Nanobody recognition of a RelE/ParE family toxin

The target is a type II toxin-antitoxin system RelE/ParE family toxin from the Rhizobium/Agrobacterium group.

Target sequence: MPYEVVRHPLVKSDLLNITIFIGEYAGYDLAEAKIEQIEKTLHSLTDFPHIGNRRDEIYKDLRIAISAEKAVICFTVNDETMSIFIVCISYAGADWQARVKERG

Starting nanobody, numbered sequentially rather than by an antibody scheme: EVQLVESGGGLVQAGGSLRLFCAASGFTISDYSMAWLRQAPGKRREWVALIYEDGDTYYADSVKDRFTISRDNAKNTVSLQMNSLKPEDTAIYFCARYNDYKLDLWGQGTQVTVSS

Nothing here is measured; all structures and effects on binding are predicted by a model.

The first round makes the change A35F in the nanobody's CDR1, where alanine has no steady target contact. In a word, the prediction is worse, and by far. No reliable pose emerges, perhaps because a phenyl ring needs more room than this site near target L16 allows.

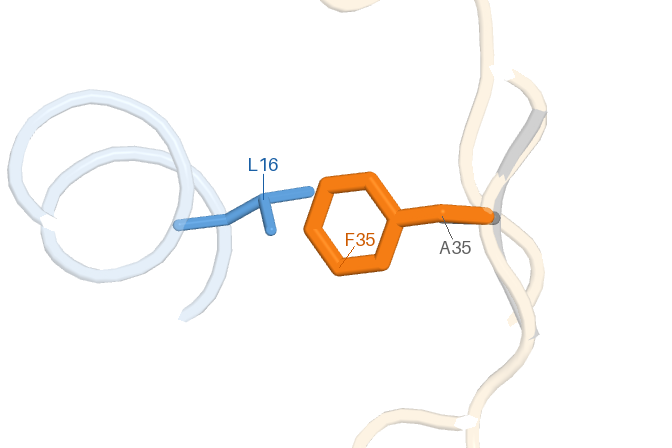
A35F overlaid on the earlier pose near target L16, with the old side chain gray, the new one orange and target residues blue. These views use one predicted model apiece and draw its polar contacts as dashes; only those that persist from model to model count as bonds in the text.

Round two combines Y58M, Y101E and K102Y. The original residues touch target L10, I35 and E39, and E32, respectively. Per the model, the combination probably impairs recognition. The complex is too uncertain to read. Glutamate may be repelled by the target's acidic residues, but no change is isolated.

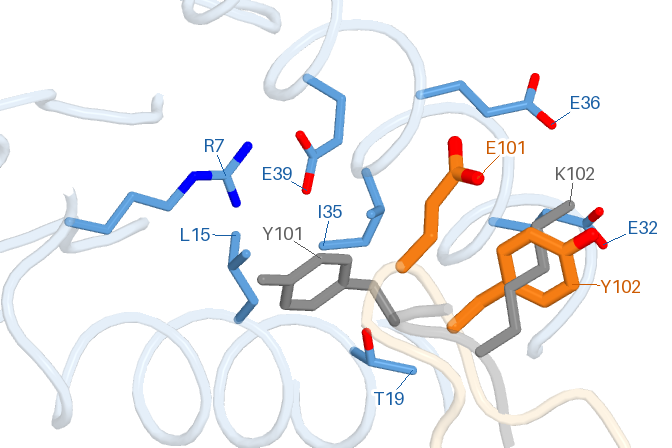
Y101E and K102Y among target L15, T19, E32, I35 and E39.

Round three tries K102P in CDR3, replacing a lysine that rests against target E32. Predicted recognition improves, and this variant becomes the current lead. Proline nestles among target L15, L16, T19 and I35, while nanobody Y101 picks up E32. Some packing elsewhere is lost, but the compact ring probably suits this largely nonpolar patch and may stiffen the loop.

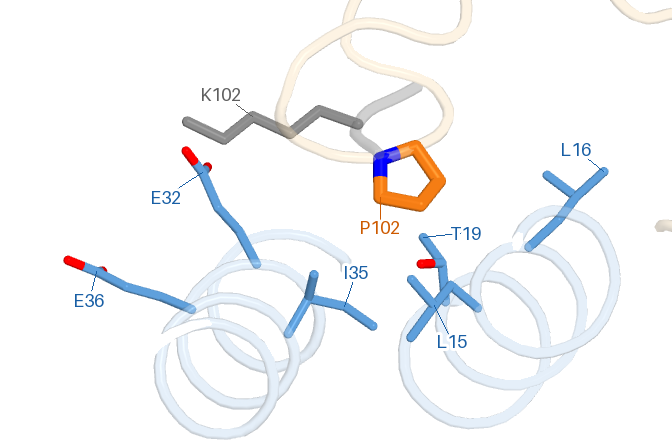
K102P with target L15, L16, T19, E32 and I35.

In round four, Y98F replaces a CDR3 tyrosine that lies against target K12 and hydrogen-bonds to its backbone. The modelled result, in short, is worse. Phenylalanine packs against K12 and L16 but lacks the hydroxyl for that bond. New contacts to K12 from nanobody S33 and E53 apparently cannot compensate, and framework contacts with target I20 and E24 also slip.

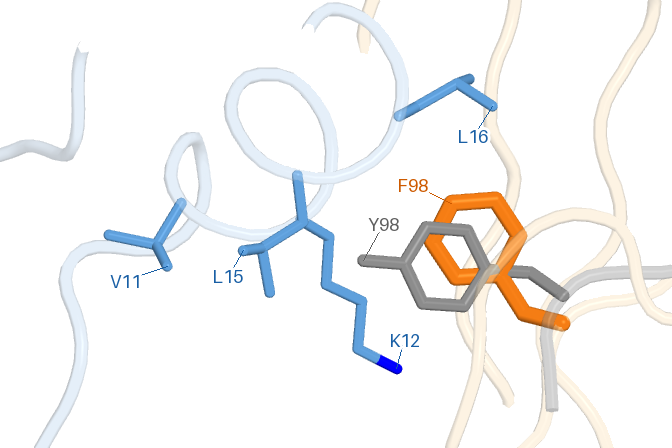
Y98F beside target K12, L15 and L16.

Round five tests Y52N in CDR2, where tyrosine hydrogen-bonds to the backbone of target P9 and leans on K12. The model suggests severely impaired recognition. There is no dependable pose; asparagine is plausibly too short to do both jobs.

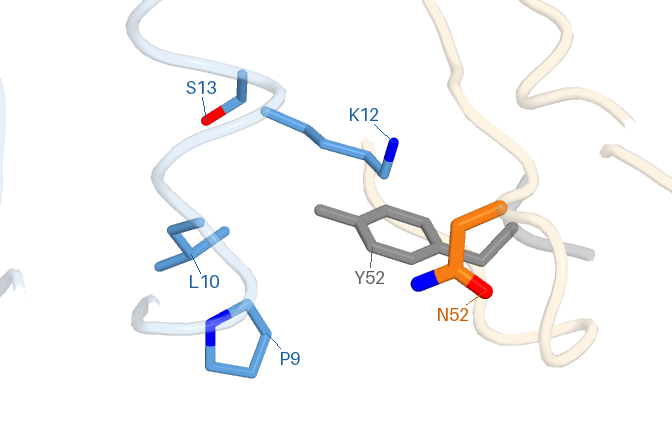
Y52N overlaid on the earlier pose, with target P9, L10, K12 and S13.

Round six introduces L50R at a CDR2 leucine touching target K12 and S13. Computed recognition is far poorer than in the current lead. The variant finds no convincing placement, possibly because a long, positive side chain is confined beside the target's lysine.

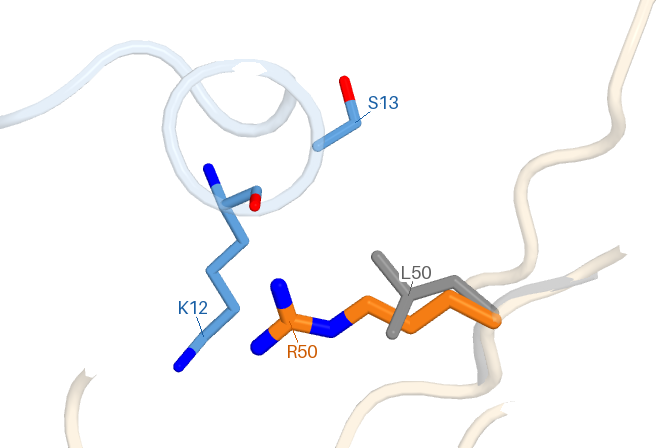
L50R overlaid on the earlier pose near target K12 and S13.

Round seven joins Y58L, D100N and Y101M. Nanobody Y58 touches target P9 and L10, D100 grazes E39, and Y101 covers E32, I35 and E36. The prediction, in a word, is better, and all three changes carry forward. Leucine keeps L10, methionine keeps E32 and I35, and asparagine only brushes I35 and E39. Nanobody E53 regains a salt bridge to target K12. Removing a negative charge near the target's glutamates may help, though the credit cannot be divided.

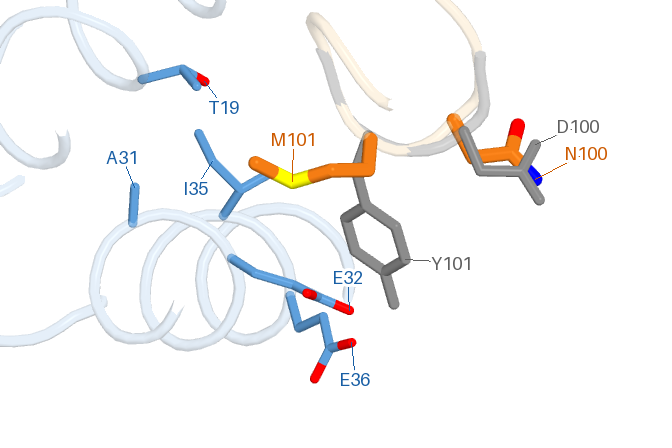
Y101M and D100N near target E32, I35 and E36.

Round eight applies Y98F to the new lead, whose tyrosine bonds to the backbone of target K12 and touches K12 and L16. According to the model, recognition probably suffers greatly. Phenylalanine retains only L16, which nanobody P102 now loses. The hydroxyl seems to hold the ring in position against the target helix.

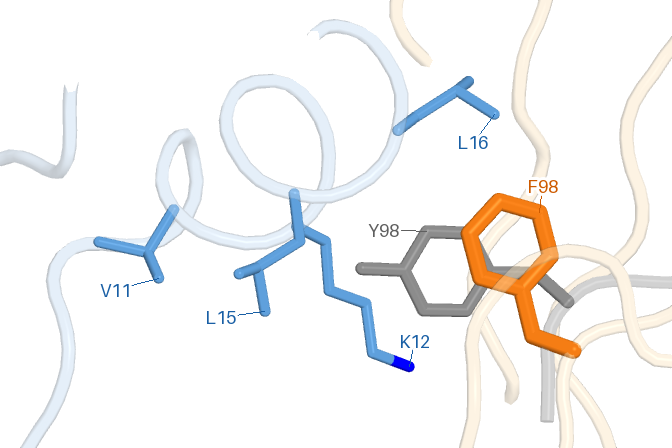
Y98F with target V11, K12, L15 and L16.

Round nine makes I29F at a CDR1 position with no lasting target contact. Predicted recognition falls below that of the current lead. Phenylalanine also stays clear of the target, while nanobody Y52 loses packing on target P9 and P102 lets go of L16. Any effect is presumably indirect, through loop shape.

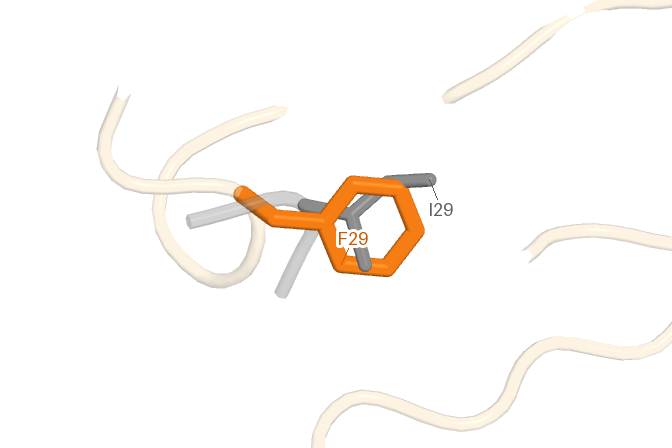
I29F with the earlier nanobody overlaid on the new pose, and no target residue close enough to draw.

Round ten combines M34I, Y52F and Y98F. Nanobody M34 has no steady target contact, while the tyrosines bond to the target backbone at P9 and K12. Put briefly, the forecast is much worse. No credible pose remains. Losing both hydroxyls is a likely cause, although Y98F alone is already costly.

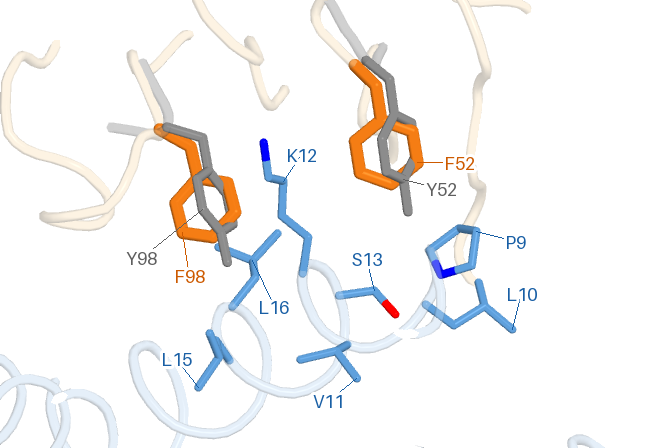
Y98F and Y52F along the target from P9 to L16.

In round eleven, Y52W replaces the tyrosine that packs against target P9 and K12 and bonds to the P9 backbone. Per the model, this probably weakens recognition. Tryptophan preserves the packing but not the hydrogen bond, suggesting that a larger ring is no substitute for a well-placed hydroxyl.

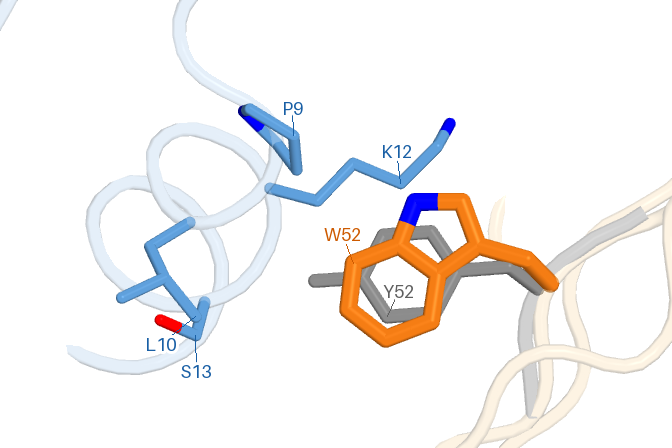
Y52W beside target P9, L10, K12 and S13.

Round twelve brings together S33E, Y98E and L103W. Nanobody S33 touches target K12, Y98 holds its backbone and touches L16, and L103 lies on L16 and I20. Modelled recognition is far below the current lead's. Both glutamates form salt bridges with K12, and tryptophan keeps leucine's partners. However, backbone-mediated bonds to target P9, K12 and E24 disappear, so the added charge pairs seem a poor exchange.

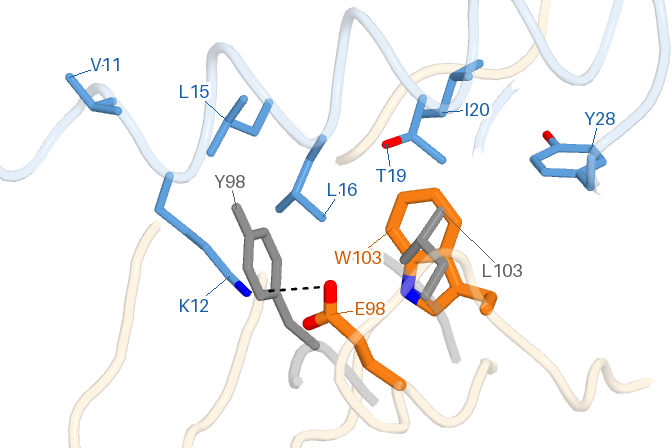
L103W and Y98E near target K12, L16, T19 and I20.

Round thirteen groups Y52F, Y98F and L103W, altering the tyrosines bonded to target P9 and K12 and the leucine on L16 and I20. In short, the prediction is far worse. The pose is unresolved, as in the earlier round lacking both hydroxyls, so the tryptophan's own effect is unknown.

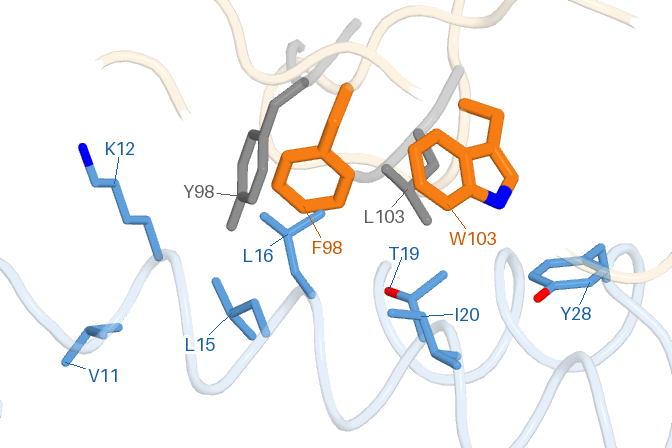
Y98F and L103W with target K12, L16, I20 and Y28.

Round fourteen tries A35P, at the alanine that still has no steady target contact. The model indicates that this probably enhances recognition, and the variant becomes the current lead. Proline reaches target L16, which nanobody Y98 relinquishes. Its small ring seems to fill a space too tight for phenylalanine.

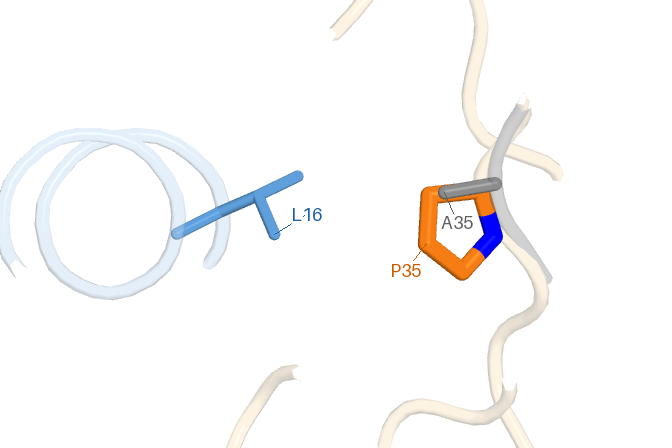
A35P next to target L16.

Round fifteen makes L58Y, M101F and P102W. Leucine touches target L10, methionine E32 and I35, and proline L15, L16, T19 and I35. Predicted recognition is much poorer than in the current lead. Tyrosine keeps L10, but phenylalanine moves to E39 and tryptophan touches only E32. The backbone bond from nanobody Y98 shifts from target K12 to L16. Together, the larger rings appear to displace CDR3 from the nonpolar patch.

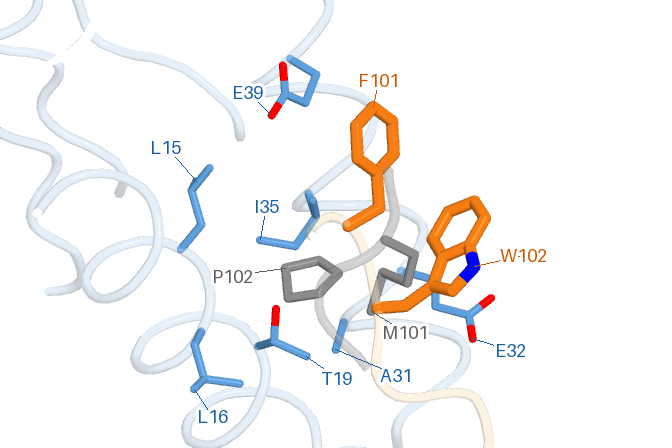
M101F and P102W among target L15, L16, T19, E32, I35 and E39.

Round sixteen tests L50I, where leucine now only skims target K12. Summed up, the computed result is far worse. No trustworthy pose appears, and so slight a contact does not explain why. The site may depend on leucine's exact shape.

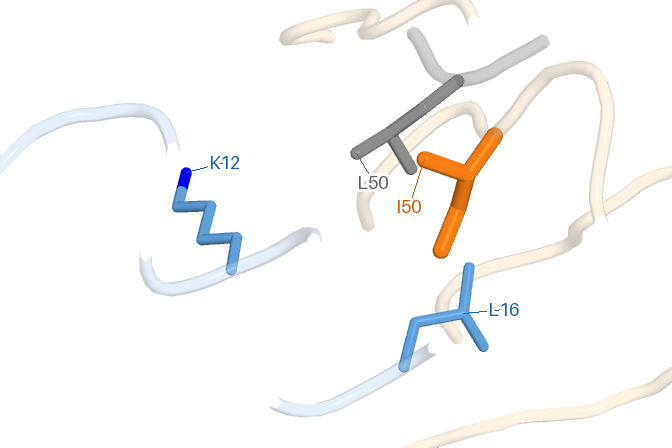
L50I near target K12 and L16.

In round seventeen, Y98E replaces the tyrosine that lies on target K12 and bonds to its backbone. Per the model, recognition is probably badly impaired. The nanobody has no well-defined placement. Glutamate complements lysine's charge, but presumably cannot supply tyrosine's packing or donate its hydrogen bond.

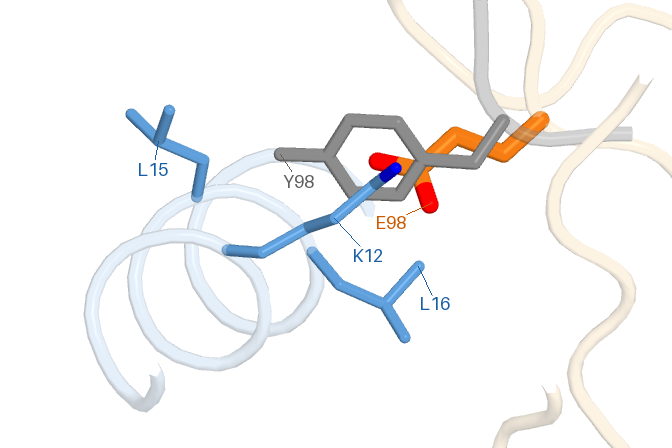
Y98E with target K12, L15 and L16.

Round eighteen introduces Y52R at the tyrosine bonded to the backbone of target P9 and resting on K12. Recognition is predicted to be far poorer than in the current lead. The pose is uncertain. Arginine can donate hydrogen bonds, but it lacks the aromatic ring and would bring positive charge close to K12.

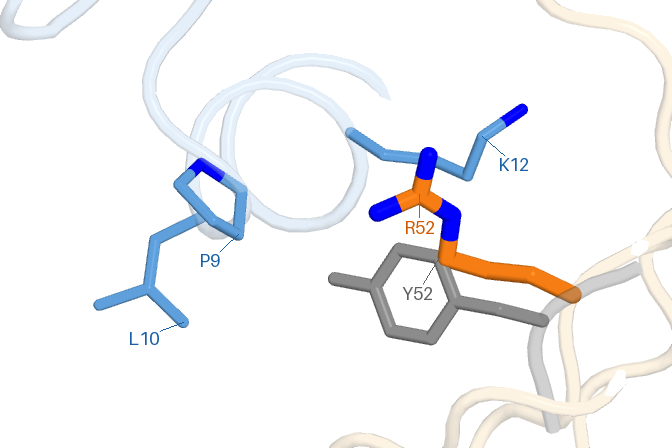
Y52R beside target P9, L10 and K12.

The best design is the lead from round fourteen, carrying A35P, Y58L, D100N, Y101M and K102P. It is predicted to be far better than the start, with moderate confidence in its interface.

Final sequence: EVQLVESGGGLVQAGGSLRLFCAASGFTISDYSMPWLRQAPGKRREWVALIYEDGDTLYADSVKDRFTISRDNAKNTVSLQMNSLKPEDTAIYFCARYNNMPLDLWGQGTQVTVSS

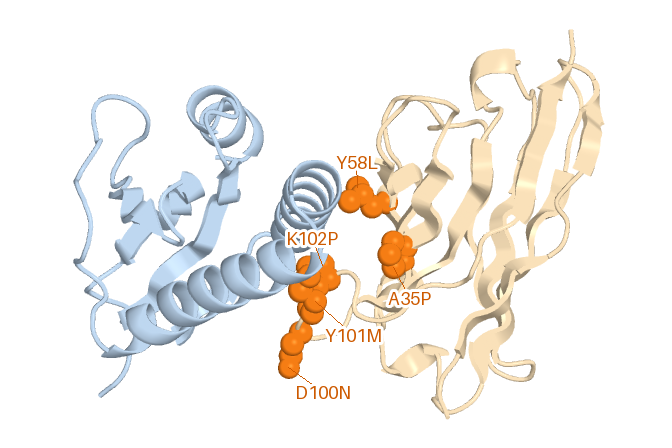
The final complex, with the target pale blue, the nanobody pale orange and side chains that differ from the start as orange spheres.

The predictions favor a nanobody that reads the target's helical surface with hydrogen bonds and compact nonpolar groups. Nanobody positions 52 and 98 call for tyrosines, which bond to the target backbone at P9 and K12, while S33 and E53 give K12 further polar partners. Prolines at 35 and 102, with L103, cover the patch around target L16 and T19. Nanobody L58 meets target L10, and M101 meets E32 and I35, though their benefit is seen only together with N100.

The framework contacts are never varied, but they complete the modelled interface: nanobody L37 and W47 lie on target I20, W47 bonds to N17, R44 and R45 engage E24, and W106 rests on Y28. The predictions argue against removing either tyrosine hydroxyl, trading those tyrosines for charged residues, or replacing nanobody L50. They also disfavor phenylalanine at nanobody positions 29 and 35 and, less certainly, large rings at 102.